Student: Which surface of the target does this nanobody cover?

Tutor: It covers a patch of helices and loops on a Rhizobium RES family NAD+ phosphorylase, where aromatic and aliphatic side chains lie among charged ones. All structures and outcomes here are computed predictions, not measurements.

Student: The target sequence is: MDLDPKELIFGRPGHTFINAAFTYTRPGGNRFNDDERGAWYCAFQTKTALAEVSFHLTRELEAINRFENVTDYAELMADFVGQFHDLRGKDFATDPSLSADPMVAYPAGQALAKWLRKEKDSPGLIYPSVRSIGGTCLVAFHPSLVQNLRQGAIWRLEWQGTPKPEITRL

The starting nanobody is: DVQLQESGGGLVQAGGSLRLSCAASGSILSLDFMGWWRQAPGKEREFVARIIGEDTKFLADSVKGRFTISIDSAENTLALQMNRLKPEDTAVYYCFAFLFRGYWGQGTQVTVSS

Predicted starting complex, target first:
């Protein structure tokens, strides 16, 4: 576990959700974290966040070849302060960490993020969404960076036999 | 602000070798990371290689086994050693440095003749 328990936060609304994102990792990690330490992933626009979660759940449904599912997502809003490393820019878009293919992106992005976090004291990254053209994502490397957590709308994603979900605001 | 200057481009026959260098205006060890991109005529600029620190290297599949990226701390330069060059490697090669944002050199032409 590459997460020091002293980094966990308490006494802040939503701290359980925040701490969980850094404590519970998926096998093989994600674009900018390995499976030894989590991170907080979000988007600057609801549309972008929906595209990101749709992609990931659709991959899970595709793996079992069943596109019958209803999942409700609570939109969580947060604020961030800090000088984030900014990977936006059309010429950087071909960097392997920004590939749409997780098999290419995860090794490259995890190595970059770990270096920036550990050796350059980076608070996190701002980067273009690979799932929503024109969308912007943010990953925060420390629980303390997630501030003023609050709930927005609830969104229903429903797959009805095809890999494309219907998305409705509840 | 980071200023980058490439050198070492030129004309070379297929199967040959070429070594590109990139000098930075300050210590390259203070940068977040560096790399090389290239742009062939009529194509988008594409990733070639990236180095993080001194030993974490990523190369595009099209150049793996042929190209090597390294930092020369004594010369304060980023290098790209290109071996077994092919005509499809013909491009302008750009040095890239990242320090909170990206910075580009002016590019150096590499032309590989058959």
């Amino acid at each position: 576990m590459d997460l020091d328990p002293k980094e966990l936060i308490f006494g802040r609304p939503g701290h359980t959700f925040i701490n969980a994102a850094f404590t519970y990792t998926r096998p093989g990690g994600n674009r900018f974290n390995d499976d030894e330490r989590g991170a907080w992933y979000c988007a600057f626009q609801t549309k972008t966040a929906l595209a990101e979660v749709s992609f990931h759940l659709t991959r899970e449904l595709e793996a079992i070849n069943r596109f019958e599912n209803v999942t409700d997502y609570a939109e969580l809003m947060a604020d961030f302060v800090g000088q984030f490393h900014d990977l936006r820019g059309k010429d950087f878009a071909t960097d392997p960490s920004l590939s749409a293919d997780p098999m290419v992106a995860y090794p490259a992005g995890q190595a970059l993020a770990k270096w920036l976090r550990k050796e350059k004291d980076s608070p996190g990254l701002i980067y273009p969404s690979v799932r929503s053209i024109g969308g912007t994502c943010l990953v925060a490397f420390h629980p303390s960076l997630v501030q003023n957590l609050r709930q927005g709308a609830i969104w229903r994603l429903e797959w009805q036999g095809t890999p494309k979900p219907e998305i409705t605001r509840l | 602000d980071v200023q980058l200057q490439e050198s070492g481009g030129g004309l070379v026959q297929a199967g040959g070798s070429l070594r590109l260098s990139c000098a930075a205006s300050g210590s390259i060890l203070s940068l977040d990371f560096m790399g090389w991109w290239r742009q062939a005529p009529g194509k988008e600029r594409e990733f070639v290689a990236r180095i993080i620190g001194e030993d974490t290297k990523f190369l595009a599949d099209s150049v793996k086994g042929r190209f090597t990226i390294s930092i020369d701390s004594a010369e304060n330069t980023l290098a790209l050693q290109m071996n077994r060059l092919k005509p499809e490697d013909t491009a302008v090669y750009y040095c890239f440095a990242f320090l909170f944002r990206g910075y580009w050199g002016q590019g150096t032409q590499v032309t590989v003749s058959s």

Numbering runs sequentially along each chain, without an antibody scheme. What does F58S+F98K do in the binder?

Tutor: It ranks far worse than the start, which is our baseline. Originally, Phe58 in CDR2 rests on the target's Pro107, Ala108 and Ala111, and Phe98 in CDR3 on the target's His85 and Leu87. The variant has no reliable placement, so its contacts are unknown. Losing both rings probably removes too much nonpolar surface.

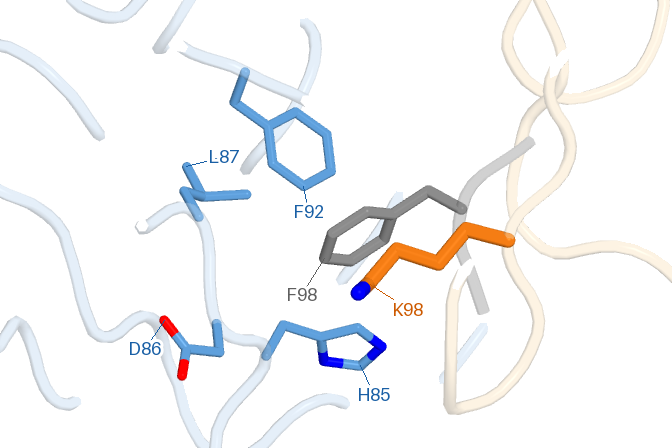
F98K with target His85, Asp86, Leu87 and Phe92, showing the old side chain in gray, the new in orange and the target in blue. Each close-up shows one of several predicted models, with close polar atoms joined by dashes; some don't hold up in repeat predictions, and the text doesn't count them.

Student: And F98K alone?

Tutor: Predicted affinity is lower. Lys98 gives up the ring's packing and only grazes target Asp86, while binder Phe100 loses its hold on target Gln83 and His85. A flexible, charged chain seems a poor replacement for the ring. The loss is milder than with the pair, suggesting that F58S does harm too.

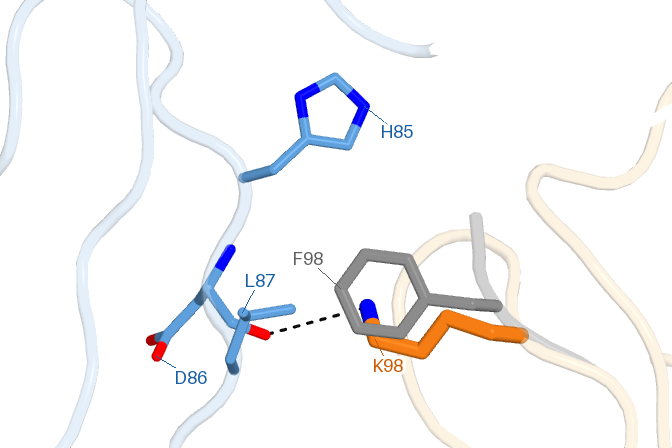
F98K beside target His85, Asp86 and Leu87.

Student: How does F33Y+F58Y fare?

Tutor: It is inferior by the score. In CDR1, Phe33 lies against target Phe92 and Leu112; Tyr33 keeps Leu112 and hydrogen-bonds to target Asp95, but leaves Phe92. Binder Tyr58 retains its packing and adds a hydrogen bond to the backbone of target Pro107. Binder Asp32 also loses its backbone hydrogen bond to target Trp115. The new bonds may not repay the cost of burying hydroxyls, though neither substitution can be blamed alone.

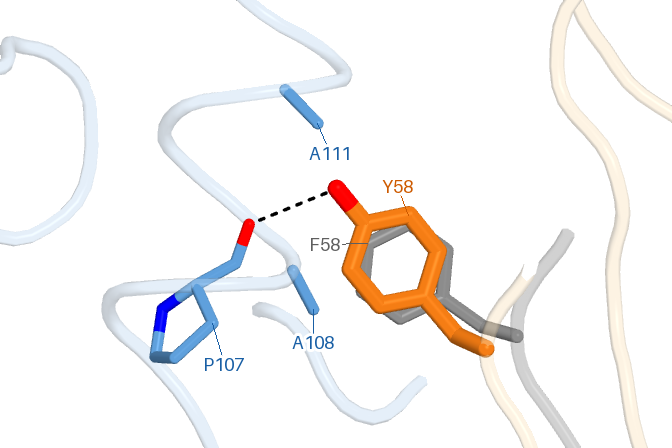
F58Y with target Pro107, Ala108 and Ala111.

Student: What about D32P+F98I?

Tutor: That gives a large predicted loss. In the baseline, Asp32 of CDR1 hydrogen-bonds to target His85, bonds through its backbone to target Trp115 and touches target Leu116. Proline lacks both the carboxylate and the backbone NH, while isoleucine cannot copy the flat face of binder Phe98. Either could matter, and the variant cannot be positioned with any certainty.

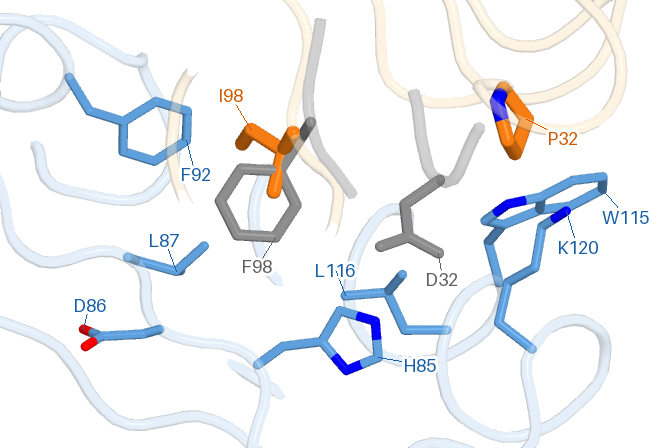
D32P+F98I laid onto the earlier design's pose, with target His85, Asp86, Leu87, Phe92, Trp115, Leu116 and Lys120.

Student: What happens with R50Y?

Tutor: The predicted effect is negative. Arg50 in CDR2 forms a salt bridge with target Asp95. Tyrosine leans on target Pro96 instead, and binder Phe33 parts from target Phe92. The new packing apparently does not make up for the charge pair.

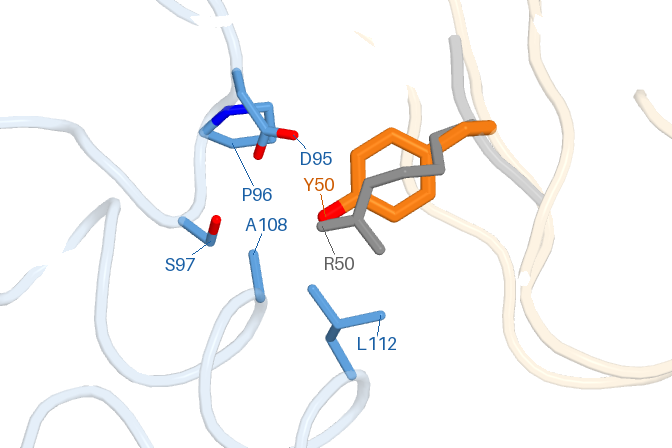
R50Y with target Asp95, Pro96, Ser97, Ala108 and Leu112.

Student: And F100N?

Tutor: It ranks about the same, so the baseline stands. Phe100 in CDR3 sits against target Gln83 and His85, whereas asparagine only brushes His85 and Asp86. That suggests this phenyl ring contributes little.

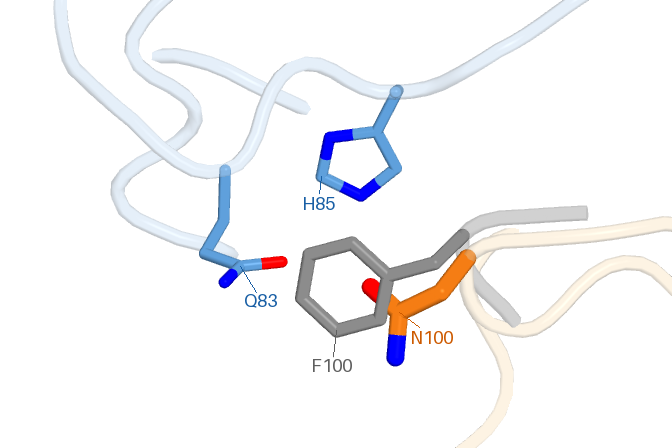
F100N near target Gln83 and His85.

Student: How does G53R compare?

Tutor: It ranks better and becomes the baseline. Gly53 in CDR2 hardly reaches target Trp115, but arginine lies along that ring and makes a salt bridge with target Glu119. A long chain with a positive tip plausibly suits an aromatic surface beside an acid. Binder Asp32 trades its earlier contacts for packing and a different hydrogen bond on Trp115, which binder Phe33 now meets too.

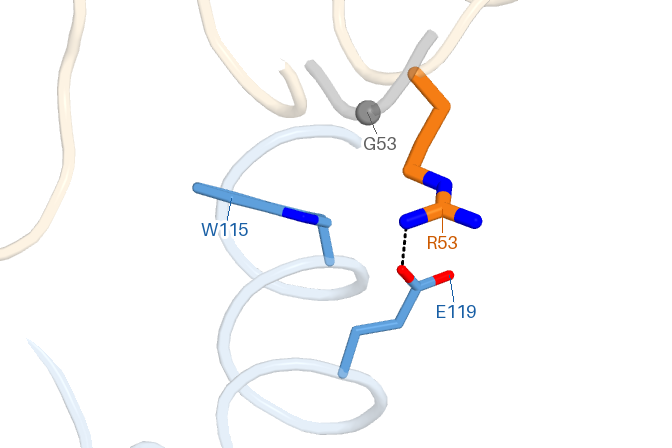
G53R with target Trp115 and Glu119.

Student: What does S30G+F58R do to that design?

Tutor: Predicted affinity is far lower, and no dependable arrangement of the complex emerges. Ser30 in CDR1 only skims target Lys120, whereas binder Phe58 covers the target's small nonpolar patch of Pro107, Ala108 and Ala111. A charge there is a plausible problem, but glycine could also loosen CDR1, and this design does not separate them.

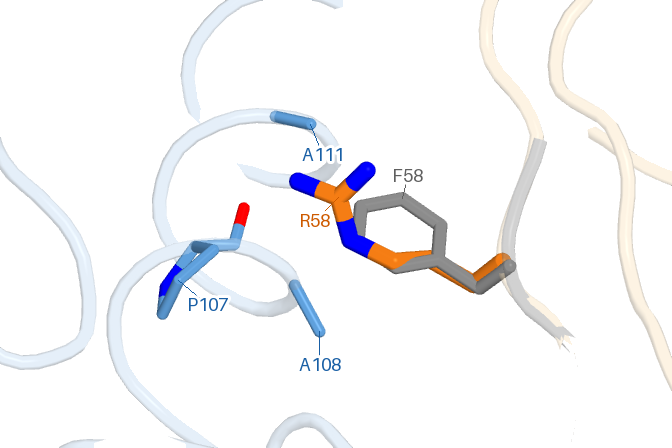
F58R with target Pro107, Ala108 and Ala111.

Student: What about I52V?

Tutor: It ranks far worse. Ile52 in CDR2 nestles among Ala111, Leu112 and Trp115 on a target helix. Valine is just one carbon smaller, yet the variant has no trustworthy placement. The likely lesson is that this hydrophobic spot needs to be filled closely.

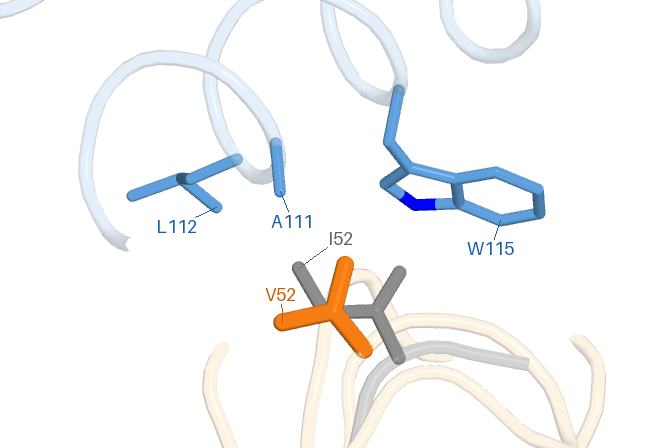
I52V among target Ala111, Leu112 and Trp115.

Student: And R50N?

Tutor: The predicted loss is large. In the current baseline, binder Arg50 lies against target Asp95, pairs with its charge and hydrogen-bonds to the backbone of target Ala108. With asparagine, the binding geometry is uncertain. Since tyrosine also loses, the position appears to need arginine's combination of reach and charge.

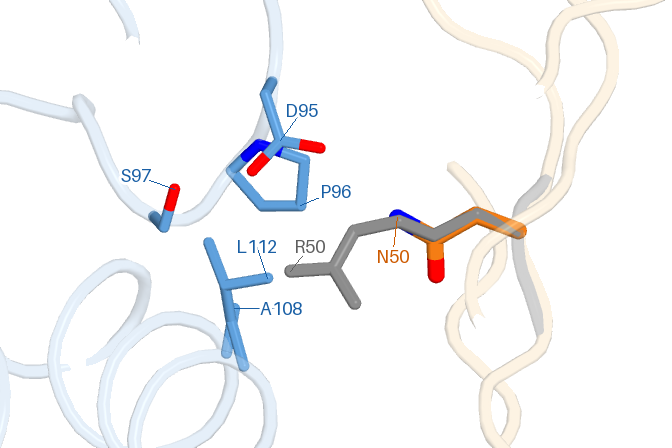
R50N laid onto the earlier design's pose, with target Asp95, Pro96, Ser97, Ala108 and Leu112.

Student: How does S30I turn out?

Tutor: The predicted effect is neutral, and it is not kept. Binder Ser30 has a glancing contact with target Lys120, and isoleucine finds no lasting partner. Binder Gly102 gains a backbone hydrogen bond to target Asp91, while binder Asp32 loses its bond to target Trp115. Position 30 looks peripheral.

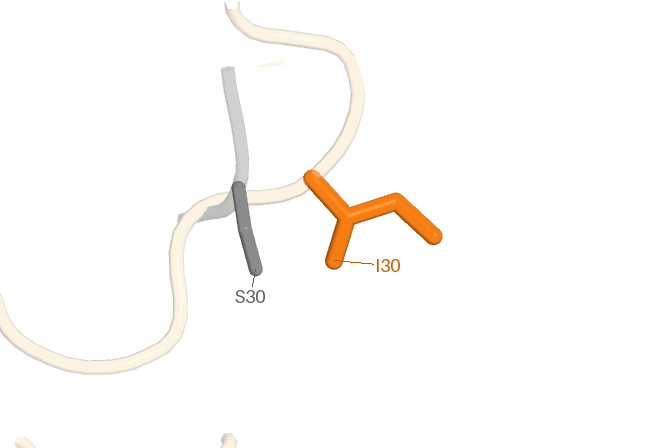
S30I with the old binder laid onto the new pose and no target residue close enough to draw.

Student: What does L99H do?

Tutor: It brings a predicted gain and joins Arg53 in the baseline. Leu99 in CDR3 scarcely meets target His85, and histidine has no persistent target contact, so local contacts do not explain the result. The effect may be indirect: binder Leu31 regains its backbone hydrogen bond to target Lys120, and binder Asp32 returns to its original bonds with target His85 and Trp115. Meanwhile, binder Asp32 and Phe33 stop packing against Trp115.

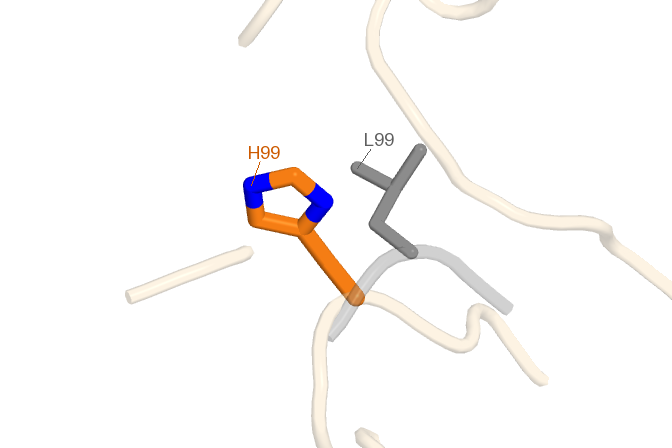
L99H, with no target residue near enough to be shown.

Student: What about S30K+F96W?

Tutor: It is far inferior by the score. Binder Lys30 makes no stable contact, and Trp96 in CDR3 meets target Phe92 just as Phe96 does. The CDR1 hydrogen bonds just regained disappear, although that loop packs against target Trp115 again and binder Trp104 bonds to target Asp91. The larger ring might shift the binder, or the lysine might repel target Lys120; the cause is unresolved.

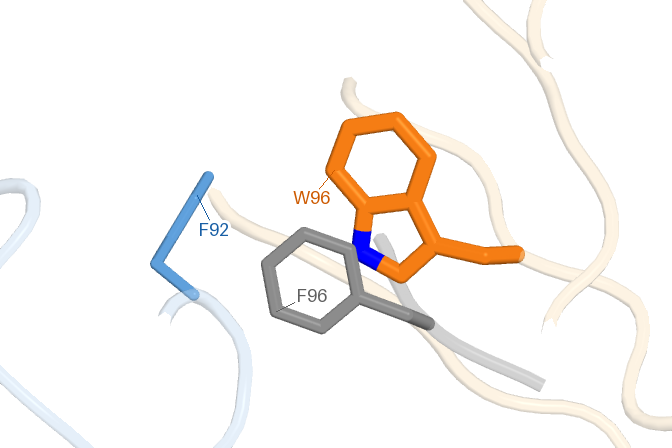
F96W beside target Phe92.

Student: And L31R?

Tutor: This design ranks worse. Leu31 in CDR1 hydrogen-bonds through its backbone to target Lys120, whereas Arg31 merely grazes target Trp115. Binder Asp32 forms a salt bridge with Lys120 and gives up target His85, Trp115 and Leu116. Leucine may help shape the loop, even though its own contact uses the backbone.

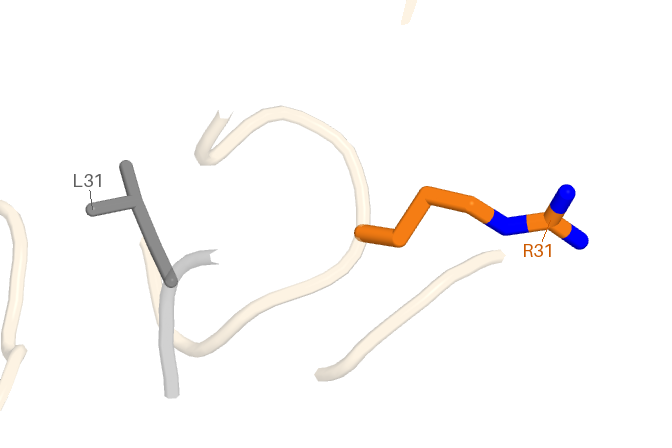
L31R with the old binder laid onto the new pose and no target residue within drawing range.

Student: How does S30A do?

Tutor: Predicted affinity is essentially unchanged, so serine stays. Binder Ala30 makes a backbone hydrogen bond to target Lys120, which serine only brushes. An extra bond at the rim evidently need not improve the ranking.

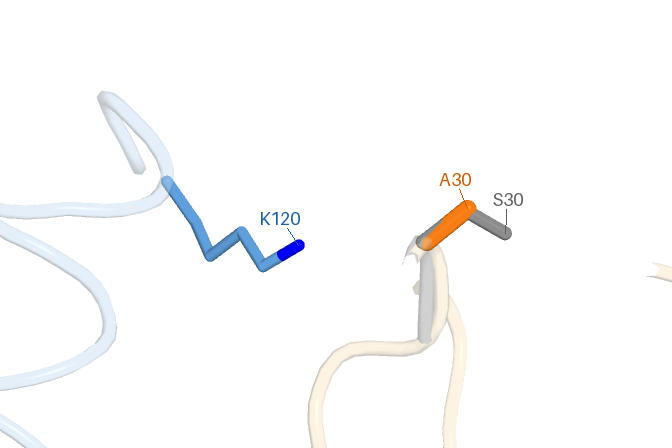
S30A near target Lys120.

Student: What happens with L29D+F100W?

Tutor: It is superior by the score, and both substitutions enter the baseline. In CDR1, Asp29 makes a backbone hydrogen bond to target Lys120, which Leu29 only skims in the preceding baseline, and its negative charge may suit that lysine. In CDR3, Trp100 keeps the phenylalanine's packing on target Gln83 and His85 and its backbone-to-backbone bond with target Asp86, while the broader ring also reaches target Phe84 and Pro123. Either substitution, or both, could supply the gain.

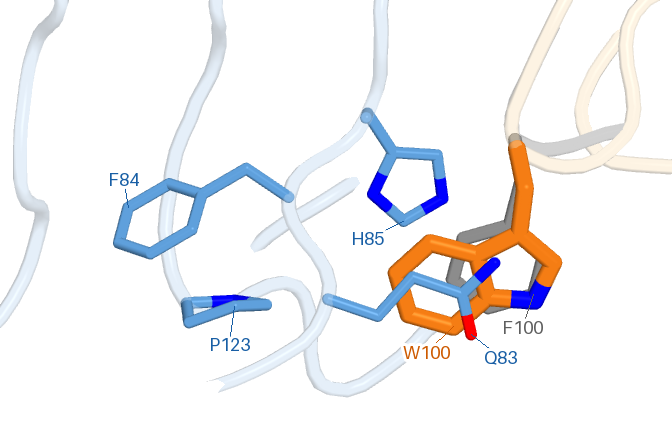
F100W with target Gln83, Phe84, His85 and Pro123.

Student: And R53W+W100H?

Tutor: The predicted effect is negative. Binder Trp53 rests on target Trp115 as arginine does, but without the positive charge. Binder His100 preserves the backbone bond to target Asp86 and loses all of the tryptophan's packing. That lost surface is a reasonable explanation, though the change at position 53 may contribute.

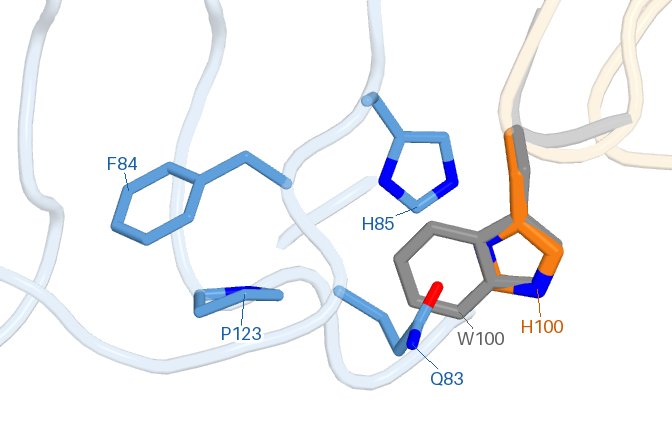
W100H with target Gln83, Phe84, His85 and Pro123.

Student: What does F33G do?

Tutor: Predicted affinity is much lower. Binder Phe33 spans target Phe92 and Leu112, and glycine holds neither. The binder's framework suffers as well: Trp37 leaves target Phe92, Arg45 loses its backbone bond to target Thr94, and Phe47 leaves target Asp95. Binder Phe98 gains packing on target Phe92, and binder Asp32 on target His85, but these seem unable to offset a gap in the middle of the interface.

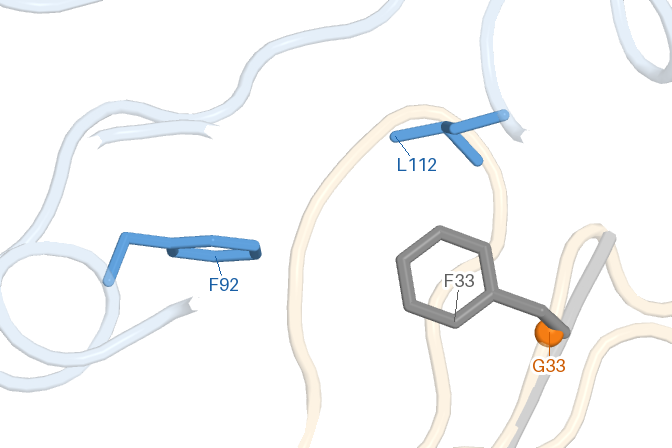
F33G with target Phe92 and Leu112.

Student: Which design is best overall?

Tutor: The one carrying L29D+G53R+L99H+F100W. It ranks far better than the start, and its interface is predicted with confidence. Its sequence is: DVQLQESGGGLVQAGGSLRLSCAASGSIDSLDFMGWWRQAPGKEREFVARIIREDTKFLADSVKGRFTISIDSAENTLALQMNRLKPEDTAVYYCFAFHWRGYWGQGTQVTVSS

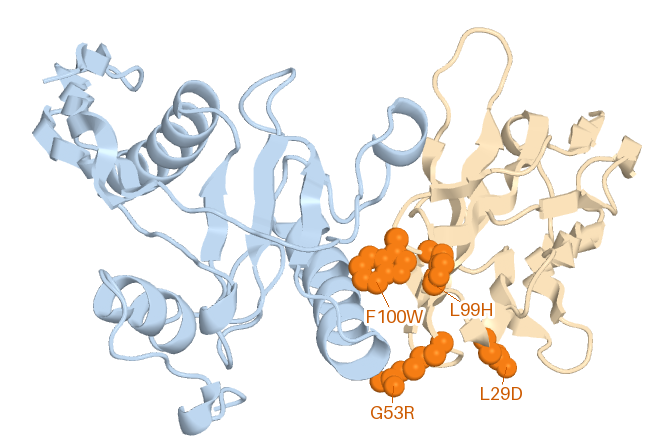
The whole final complex, with the target pale blue, the binder pale orange and the side chains that differ from the start as orange spheres.

Student: So what does this target want from a binder?

Tutor: The predictions favor a closely fitted hydrophobic center: binder Phe33 on target Phe92 and Leu112, binder Ile52 on target Leu112 and Trp115, and binder Phe98 on target His85 and Leu87. They also support keeping the binder's Phe58 and Phe96, although that evidence comes from paired substitutions. The framework's Trp37, Arg45, Phe47 and Trp104 cover the target from Asp91 to Pro96, but no design varies them.

Around that center, they favor binder Arg50 paired with target Asp95, binder Arg53 along target Trp115, and a CDR1 that keeps Leu31 and probably Asp32. The binder's Asp29 and broad Trp100 are favored together, and its His99 seems to help indirectly. Binder position 30 tolerates alanine or isoleucine without benefit.

The predictions argue against shrinking the binder's central hydrophobic side chains, putting a positive charge at its positions 31 or 98, replacing Arg50 with a neutral residue, or adding hydroxyls to Phe33 and Phe58 together.